Biochemist: What is the target, and where does the binder sit?

Structural biologist: It is the large ribosomal subunit protein bL12. The starting minibinder lays two helices against a largely hydrophobic site on its N-terminal helices. All structures and binding effects here are computed, not measured.

Biochemist: The target sequence is: MAASKDEILESIANMSVMEVVELIEAMEEKFGVTAAAAVAAAPAAGGGGGDEGGAAEEQTEFDVILSSHGDNKVGVIKAVRGVTGLGLKEAKEVVEGCPAPIKEGASKEEADDIKAKLEEAGASVELK

The 64-residue binder starts as: QHFFAHSSLSRRRRRMLMRRARRQRERIADAFVELFSSGEPSIAAVQRVISLLREYAEILLELQ

Structure prediction before any mutation:
């Protein structure tokens, strides 16, 4: 049976966490990557070498998570309204419910922009 | 920890994790397609797949 992207995707979607872990272990064993990857540390991970093949490693969608509103809750609420378009009550609930997702599926640029605006207001923000 | 924040937050966090899981599955599928299309699997391609699978397992663990 040919392995198309859709078939692979469906197979992964049907896997339990235990099955995923078993697959990881099987791949590490089969390809011998466990010890060599840990030791060599060619900068294959991280920023993916900055640019190059890094384009393939680039995460195209980011979730912006508000970790804390800090001491400027009102300023952070206003910033959240600006970046999300939420009404005041909705934005207030999100900010008061931190850690909370602010935006899901944002591009790298969008996520960075939102993070910067929220941090300027005094918030602590994570991109995941 | 902020108890009051957690009630509303856990439904929102679950939705976020479900979306991340879906996106992560797509990344894994793409990485496997790349791995299969290169003739001989390179160590970099294998490491990318393993890394993505580890992240996916972490997402699944948080959803349990």
């Amino acid at each position: 049976m040919a392995a198309s992207k859709d078939e692979i995707l469906e197979s992964i979607a049907n896997m339990s966490v235990m099955e995923v872990v078993e697959l990881i272990e099987a791949m590490e064993e089969k390809f011998g990557v466990t010890a060599a990857a840990a030791v060599a540390a060619a900068p294959a991970a991280g920023g993916g070498g900055g640019d190059e093949g890094g384009a393939a490693e680039e995460q195209t969608e980011f979730d912006v998570i508000l970790s804390s509103h800090g001491d400027n809750k009102v300023g952070v609420i206003k910033a959240v309204r600006g970046v999300t378009g939420l009404g005041l009550k909705e934005a207030k609930e999100v900010v008061e419910g931190c850690p909370a997702p602010i935006k899901e599926g944002a591009s790298k640029e969008e996520a960075d922009d939102i993070k910067a605006k929220l941090e300027e207001a005094g918030a602590s923000v994570e991109l995941k | 920890q902020h108890f009051f924040a957690h009630s509303s937050l856990s439904r929102r966090r679950r939705r976020m994790l479900m979306r991340r899981a879906r996106r992560q599955r797509e990344r894994i599928a793409d990485a496997f397609v790349e791995l299969f299309s290169s003739g001989e699997p390179s160590i970099a391609a294998v490491q990318r797949v393993i890394s993505l699978l580890r992240e996916y397992a972490e997402i699944l663990l948080e959803l349990q």

What is the predicted effect on binding of phenylalanine in place of the binder's His2, arginine in place of Glu26 and tyrosine in place of Glu55?

Structural biologist: Positive, so all three carry forward. The binder shifts, Arg26 only grazes target Leu9 where glutamate packed, and Tyr55 brushes target Lys128. Binder Phe32 gains target Leu23, which may help, but no single substitution can take the credit.

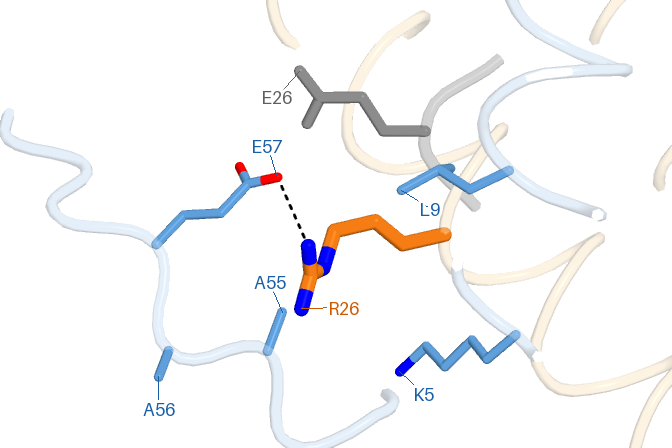
Arginine in place of Glu26 near target Lys5 and Leu9, with the old side chain gray, the new orange and target residues blue. Here and below, any dashes link polar atoms that lie close in one sampled model; the discussion ignores those that don't recur across predictions.

Biochemist: Do proline in place of Gln1, glutamate in place of Arg25 and glutamine in place of Phe36 improve affinity?

Structural biologist: No, predicted affinity drops below that of the best design so far. Glu25 still rests on target Ile12 and Ala13, and Gln36 gains a hydrogen bond to target Ala3's backbone. The contacts leave the drop unexplained.

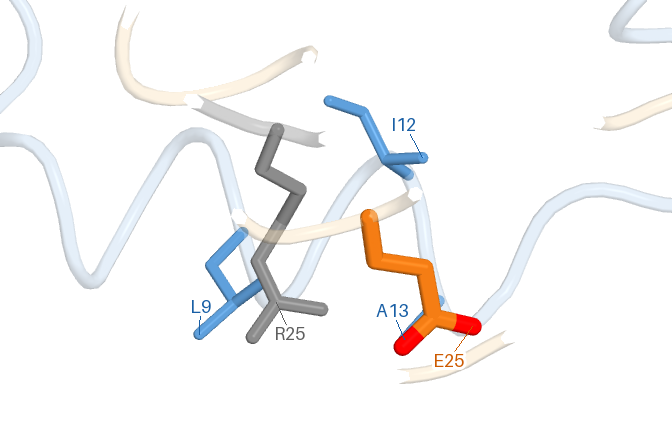
Glutamate in place of Arg25, near target Ile12 and Ala13.

Biochemist: Up, down or flat: glutamate in place of both Arg13 and Arg26, with alanine in place of Arg23?

Structural biologist: Predicted binding goes down. In a shifted pose, Glu26 forms a salt bridge with target Lys5, but Arg23's hydrogen bond to target Lys128's backbone disappears, a bond alanine's methyl group cannot make.

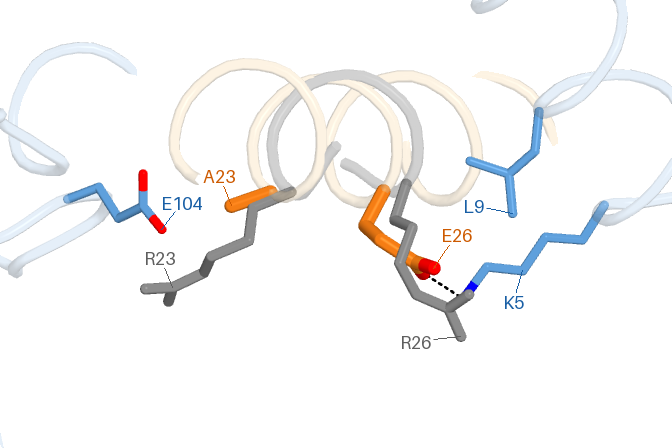
Alanine in place of Arg23 and glutamate in place of Arg26, overlaid near target Lys5, Leu9 and Glu104.

Biochemist: What is the effect of serine in place of Met16, glutamate in place of Asp30 and tyrosine in place of Arg48?

Structural biologist: Neutral, by prediction, so none is kept. Ser16 trades packing on target Pro101 and Glu104 for a hydrogen bond to the latter, Glu30 preserves the salt bridge to target Lys5, and Tyr48 reaches target Glu58 and Gln59. Gains and losses may cancel.

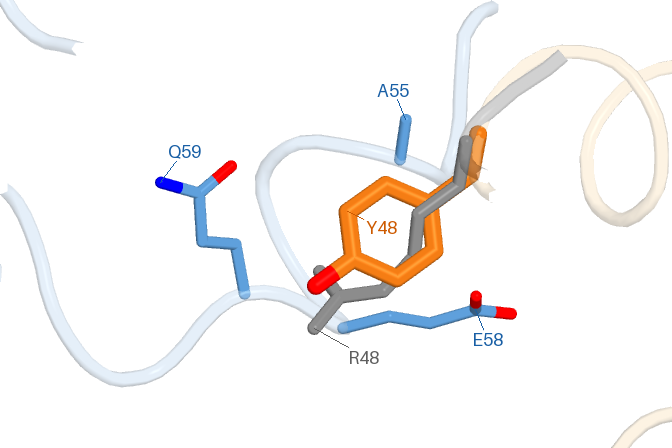
Tyrosine in place of Arg48, overlaid near target Glu58 and Gln59.

Biochemist: Does affinity improve with glutamate in place of Arg13, alanine in place of Arg23 and glutamine in place of Tyr56?

Structural biologist: No, predicted affinity drops sharply. Tyr56 covers target Ile12 and Val20, whereas glutamine hardly reaches them, and the binder moves. That hydrophobic patch probably suits an aromatic ring better than a polar amide.

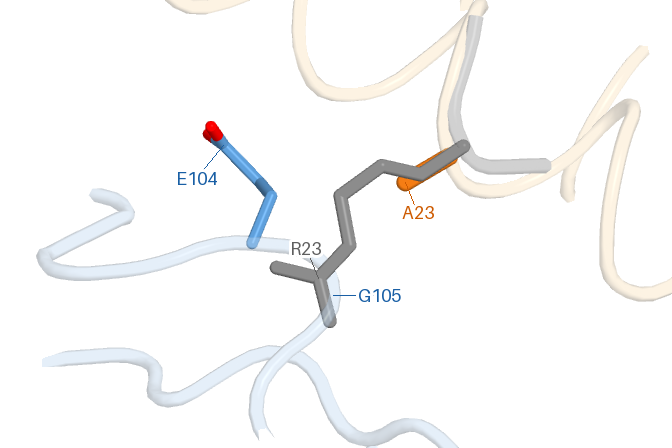
Alanine in place of Arg23, overlaid near target Glu104 and Gly105.

Biochemist: Up, down or flat: isoleucine in place of Val46 and threonine in place of Leu53?

Structural biologist: Modelled binding goes far down. Ile46 keeps target Phe31, but where Leu53 spans target Val20, Leu23 and Ile24, threonine holds only the last. The shorter, polar side chain likely underfills this nonpolar surface.

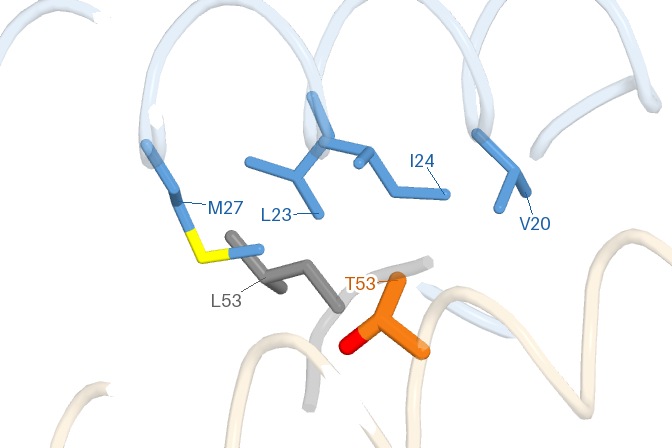
Threonine in place of Leu53, near target Val20, Leu23 and Ile24.

Biochemist: What is the effect of methionine in place of Arg20, alanine in place of Arg23 and glutamate in place of Arg25?

Structural biologist: Negative, as computed. The pose changes, position 20 leaves target Ile65 and Lys128, and position 23 loses its hydrogen bond. Glu25 packs as arginine did.

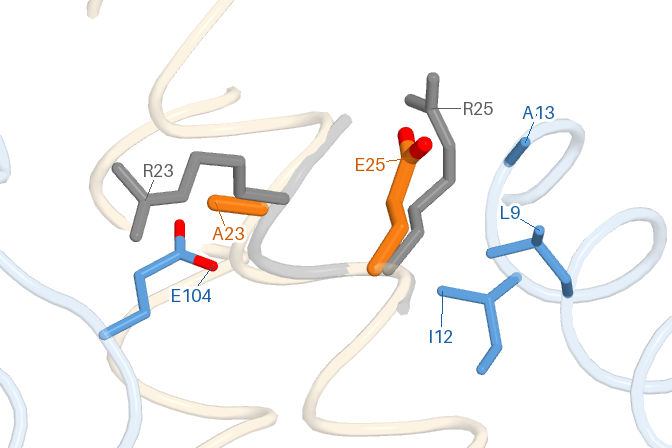
Glutamate in place of Arg25 and alanine in place of Arg23, overlaid near target Ile12, Ala13 and Glu104.

Biochemist: Do just glutamate in place of Arg13 and alanine in place of Arg23 improve affinity?

Structural biologist: No, expected affinity drops. Neither new residue holds a steady contact, and the bond to target Lys128 goes. The fall is milder than in the trial that also had Gln56, which supports a role for Tyr56.

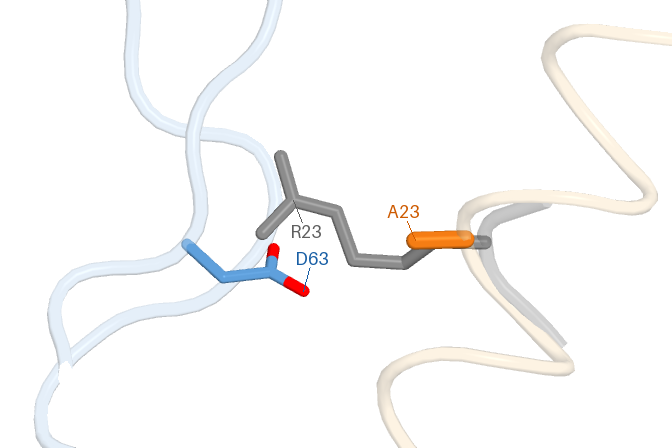
Alanine in place of Arg23, overlaid near target Asp63.

Biochemist: Up, down or flat: glutamate in place of Pro41 and histidine in place of Leu61?

Structural biologist: Down, in the prediction. Pro41, in the binder's loop, lies against target Phe31, and Leu61, in its second helix, against target Val17. Both replacements only skim those partners, plausibly being too polar for them.

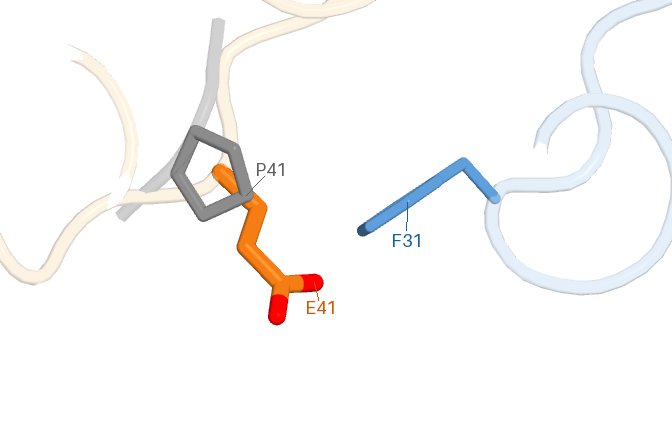
Glutamate in place of Pro41, overlaid near target Phe31.

Biochemist: What is the effect of histidine in place of Arg13, lysine in place of Arg25 and methionine in place of Ala29?

Structural biologist: Strongly negative for predicted binding. Ala29 nestles against target Ile8 and Leu9; methionine keeps only the former, and neighbouring Asp30 loses its salt bridge to target Lys5. The first helix may have little room for bulk here.

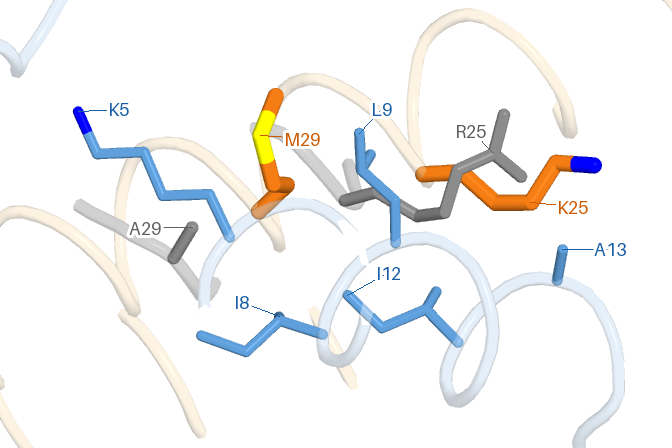
Methionine in place of Ala29 and lysine in place of Arg25, near target Ile8, Leu9 and Ile12.

Biochemist: Does affinity improve with glycine in place of Arg23, glutamate in place of Arg25 and aspartate in place of Arg54?

Structural biologist: No, computed affinity drops. The binder shifts, position 54 exchanges target Ile24 and Glu28 for a salt bridge with target Arg81, and position 23 loses contact. Glycine may also loosen the helix.

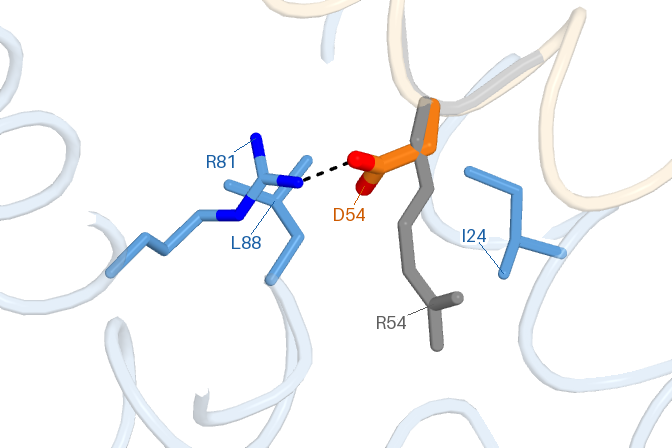
Aspartate in place of Arg54, overlaid near target Ile24 and Arg81.

Biochemist: Up, down or flat: alanine in place of Arg23 and glutamate in place of Arg27?

Structural biologist: Expected binding goes down. Both positions let go of target Lys128 as the pose moves. Every trial removing Arg23 fares worse, suggesting it matters, though it never changes alone.

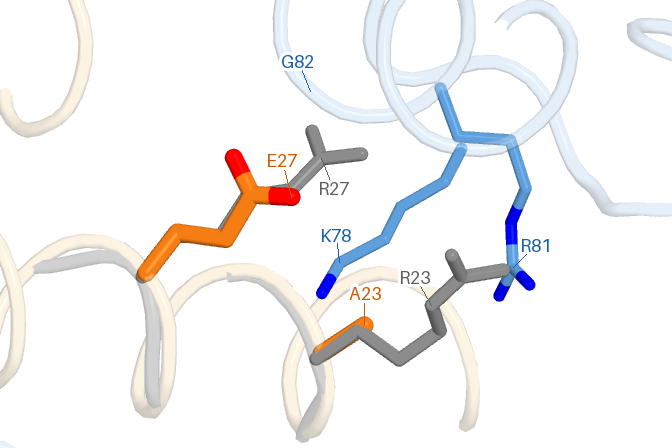
Alanine in place of Arg23 and glutamate in place of Arg27, overlaid near target Lys78 and Arg81.

Biochemist: What is the effect of methionine in place of Arg20, serine in place of Asp30 and aspartate in place of Arg54?

Structural biologist: Positive, by prediction, and this becomes the best design so far. Met20 settles against target Asp63, Pro101 and Glu104, and Ser30 hydrogen-bonds to target Lys5. The new packing may outweigh the lost salt bridges to target Lys5 and Glu28. Met20 found no steady partner alongside Ala23 and Glu25, so its value seems to depend on context.

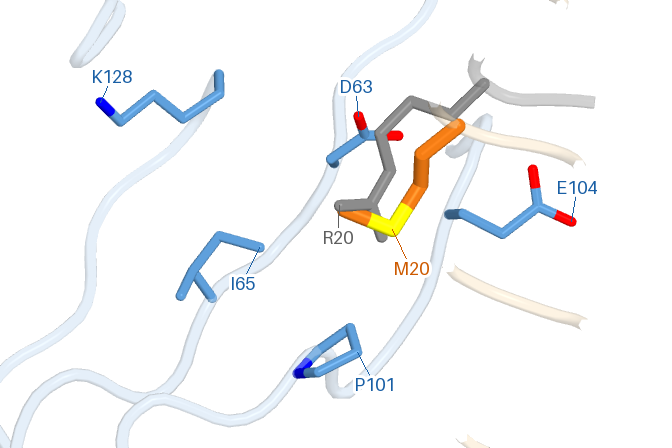
Methionine in place of Arg20, near target Asp63, Pro101 and Glu104.

Biochemist: Do phenylalanine in place of Met20, leucine in place of Ala29 and isoleucine in place of Val49 improve affinity?

Structural biologist: No, modelled affinity drops steeply. All three keep their partners, but Ser30 loses target Lys5, and Phe32 loses target Ile8 and Leu23. Bulk at position 29 may again be disturbing its neighbours.

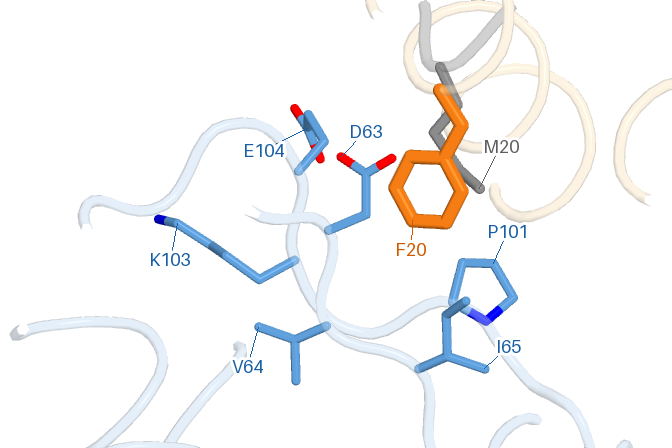
Phenylalanine in place of Met20, near target Asp63, Ile65 and Pro101.

Biochemist: Up, down or flat: glutamine in place of both Met20 and Glu34?

Structural biologist: Predicted binding goes down. Gln34 removes a like-charge pairing with target Glu57, but Gln20 loses methionine's packing and the binder shifts. Glutamine may be too polar to sit on target Pro101.

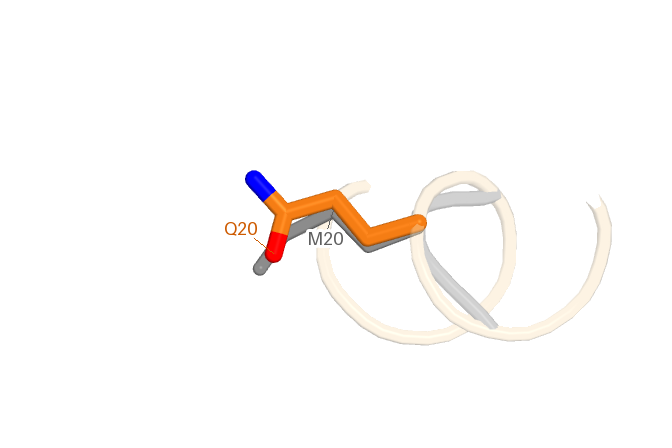
Glutamine in place of Met20, overlaid, with no target residue near enough to draw.

Biochemist: What is the effect of glutamate in place of Ile43 and alanine in place of Val49?

Structural biologist: Positive, as computed, so both are kept. Position 43 still only grazes target Val33, and Ala49 touches target Met27 less than valine did, so local contacts don't explain it. The gain may lie farther off, where binder Arg13 now meets target Ala100, Pro101 and the backbone of Gly97.

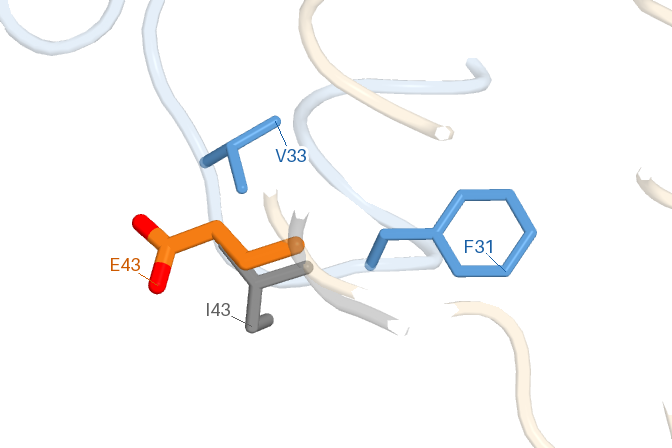
Glutamate in place of Ile43, near target Phe31 and Val33.

Biochemist: Does affinity improve with glutamate in place of both Arg13 and Tyr55, plus proline in place of Glu43?

Structural biologist: No, predicted affinity drops heavily. The pose shifts and all three positions lose contact. Gone are Arg13's hydrogen bonds to the target backbone at Gly97 and Pro99, and Tyr55's hold on target Asp63 and Lys128. A carboxylate probably cannot stand in for either hydrogen-bond donor.

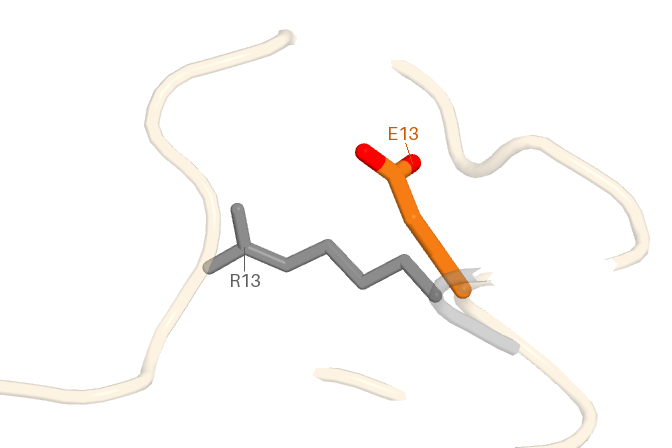
Glutamate in place of Arg13, overlaid, with no target residue near enough to draw.

Biochemist: Up, down or flat: histidine in place of Ser51 and tryptophan in place of Tyr55?

Structural biologist: Down, as modelled. His51 adds only glancing contacts. Trp55 lies against target Ile65 and Lys128 but lacks tyrosine's hydrogen bond to target Asp63, and Arg13 loses its bonds to the target backbone. Either loss could contribute.

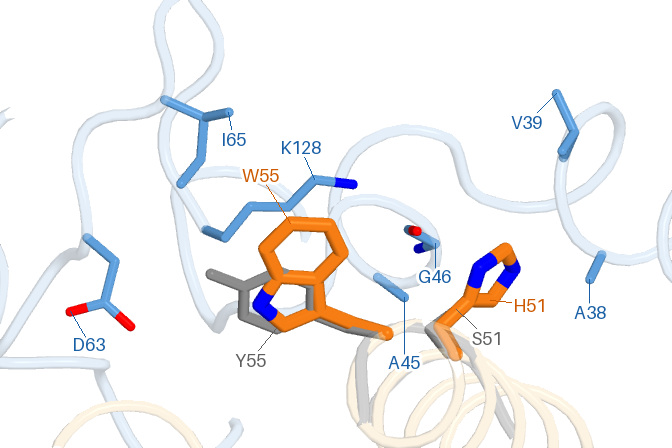
Tryptophan in place of Tyr55 and histidine in place of Ser51, near target Ala38, Asp63, Ile65 and Lys128.

Biochemist: Which design is best overall?

Structural biologist: The one carrying Phe2, Met20, Arg26, Ser30, Glu43, Ala49, Asp54 and Tyr55. It is predicted to bind far better than the start, with a confidently modelled interface. Its sequence is: QFFFAHSSLSRRRRRMLMRMARRQRRRIASAFVELFSSGEPSEAAVQRAISLLDYYAEILLELQ

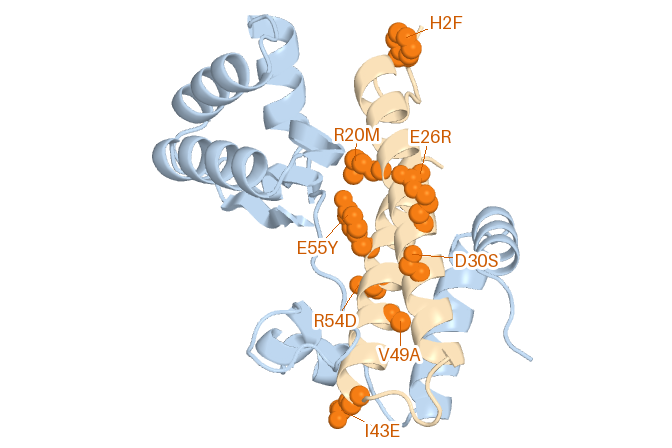
The final complex, with the target pale blue, the binder pale orange and side chains that differ from the start as orange spheres.

Biochemist: What does this target want from a binder?

Structural biologist: The predictions favor hydrophobic cover for the target's N-terminal helices, from binder Phe32, Leu53 and Tyr56, with a small Ala29, and Pro41 against target Phe31. On the target's C-terminal domain, they favor packing from binder Met16 and Met20, Arg13 bonding to backbone, Tyr55 bonding to target Asp63, and Arg23 pairing with target Glu61, Asp63 and Glu104.

They disfavor bulk at binder position 29, polar replacements at 53 and 56, glutamate at 13, and losing Arg23, Arg25 or Tyr55. Since the substitutions come in groups, each of these preferences remains an inference.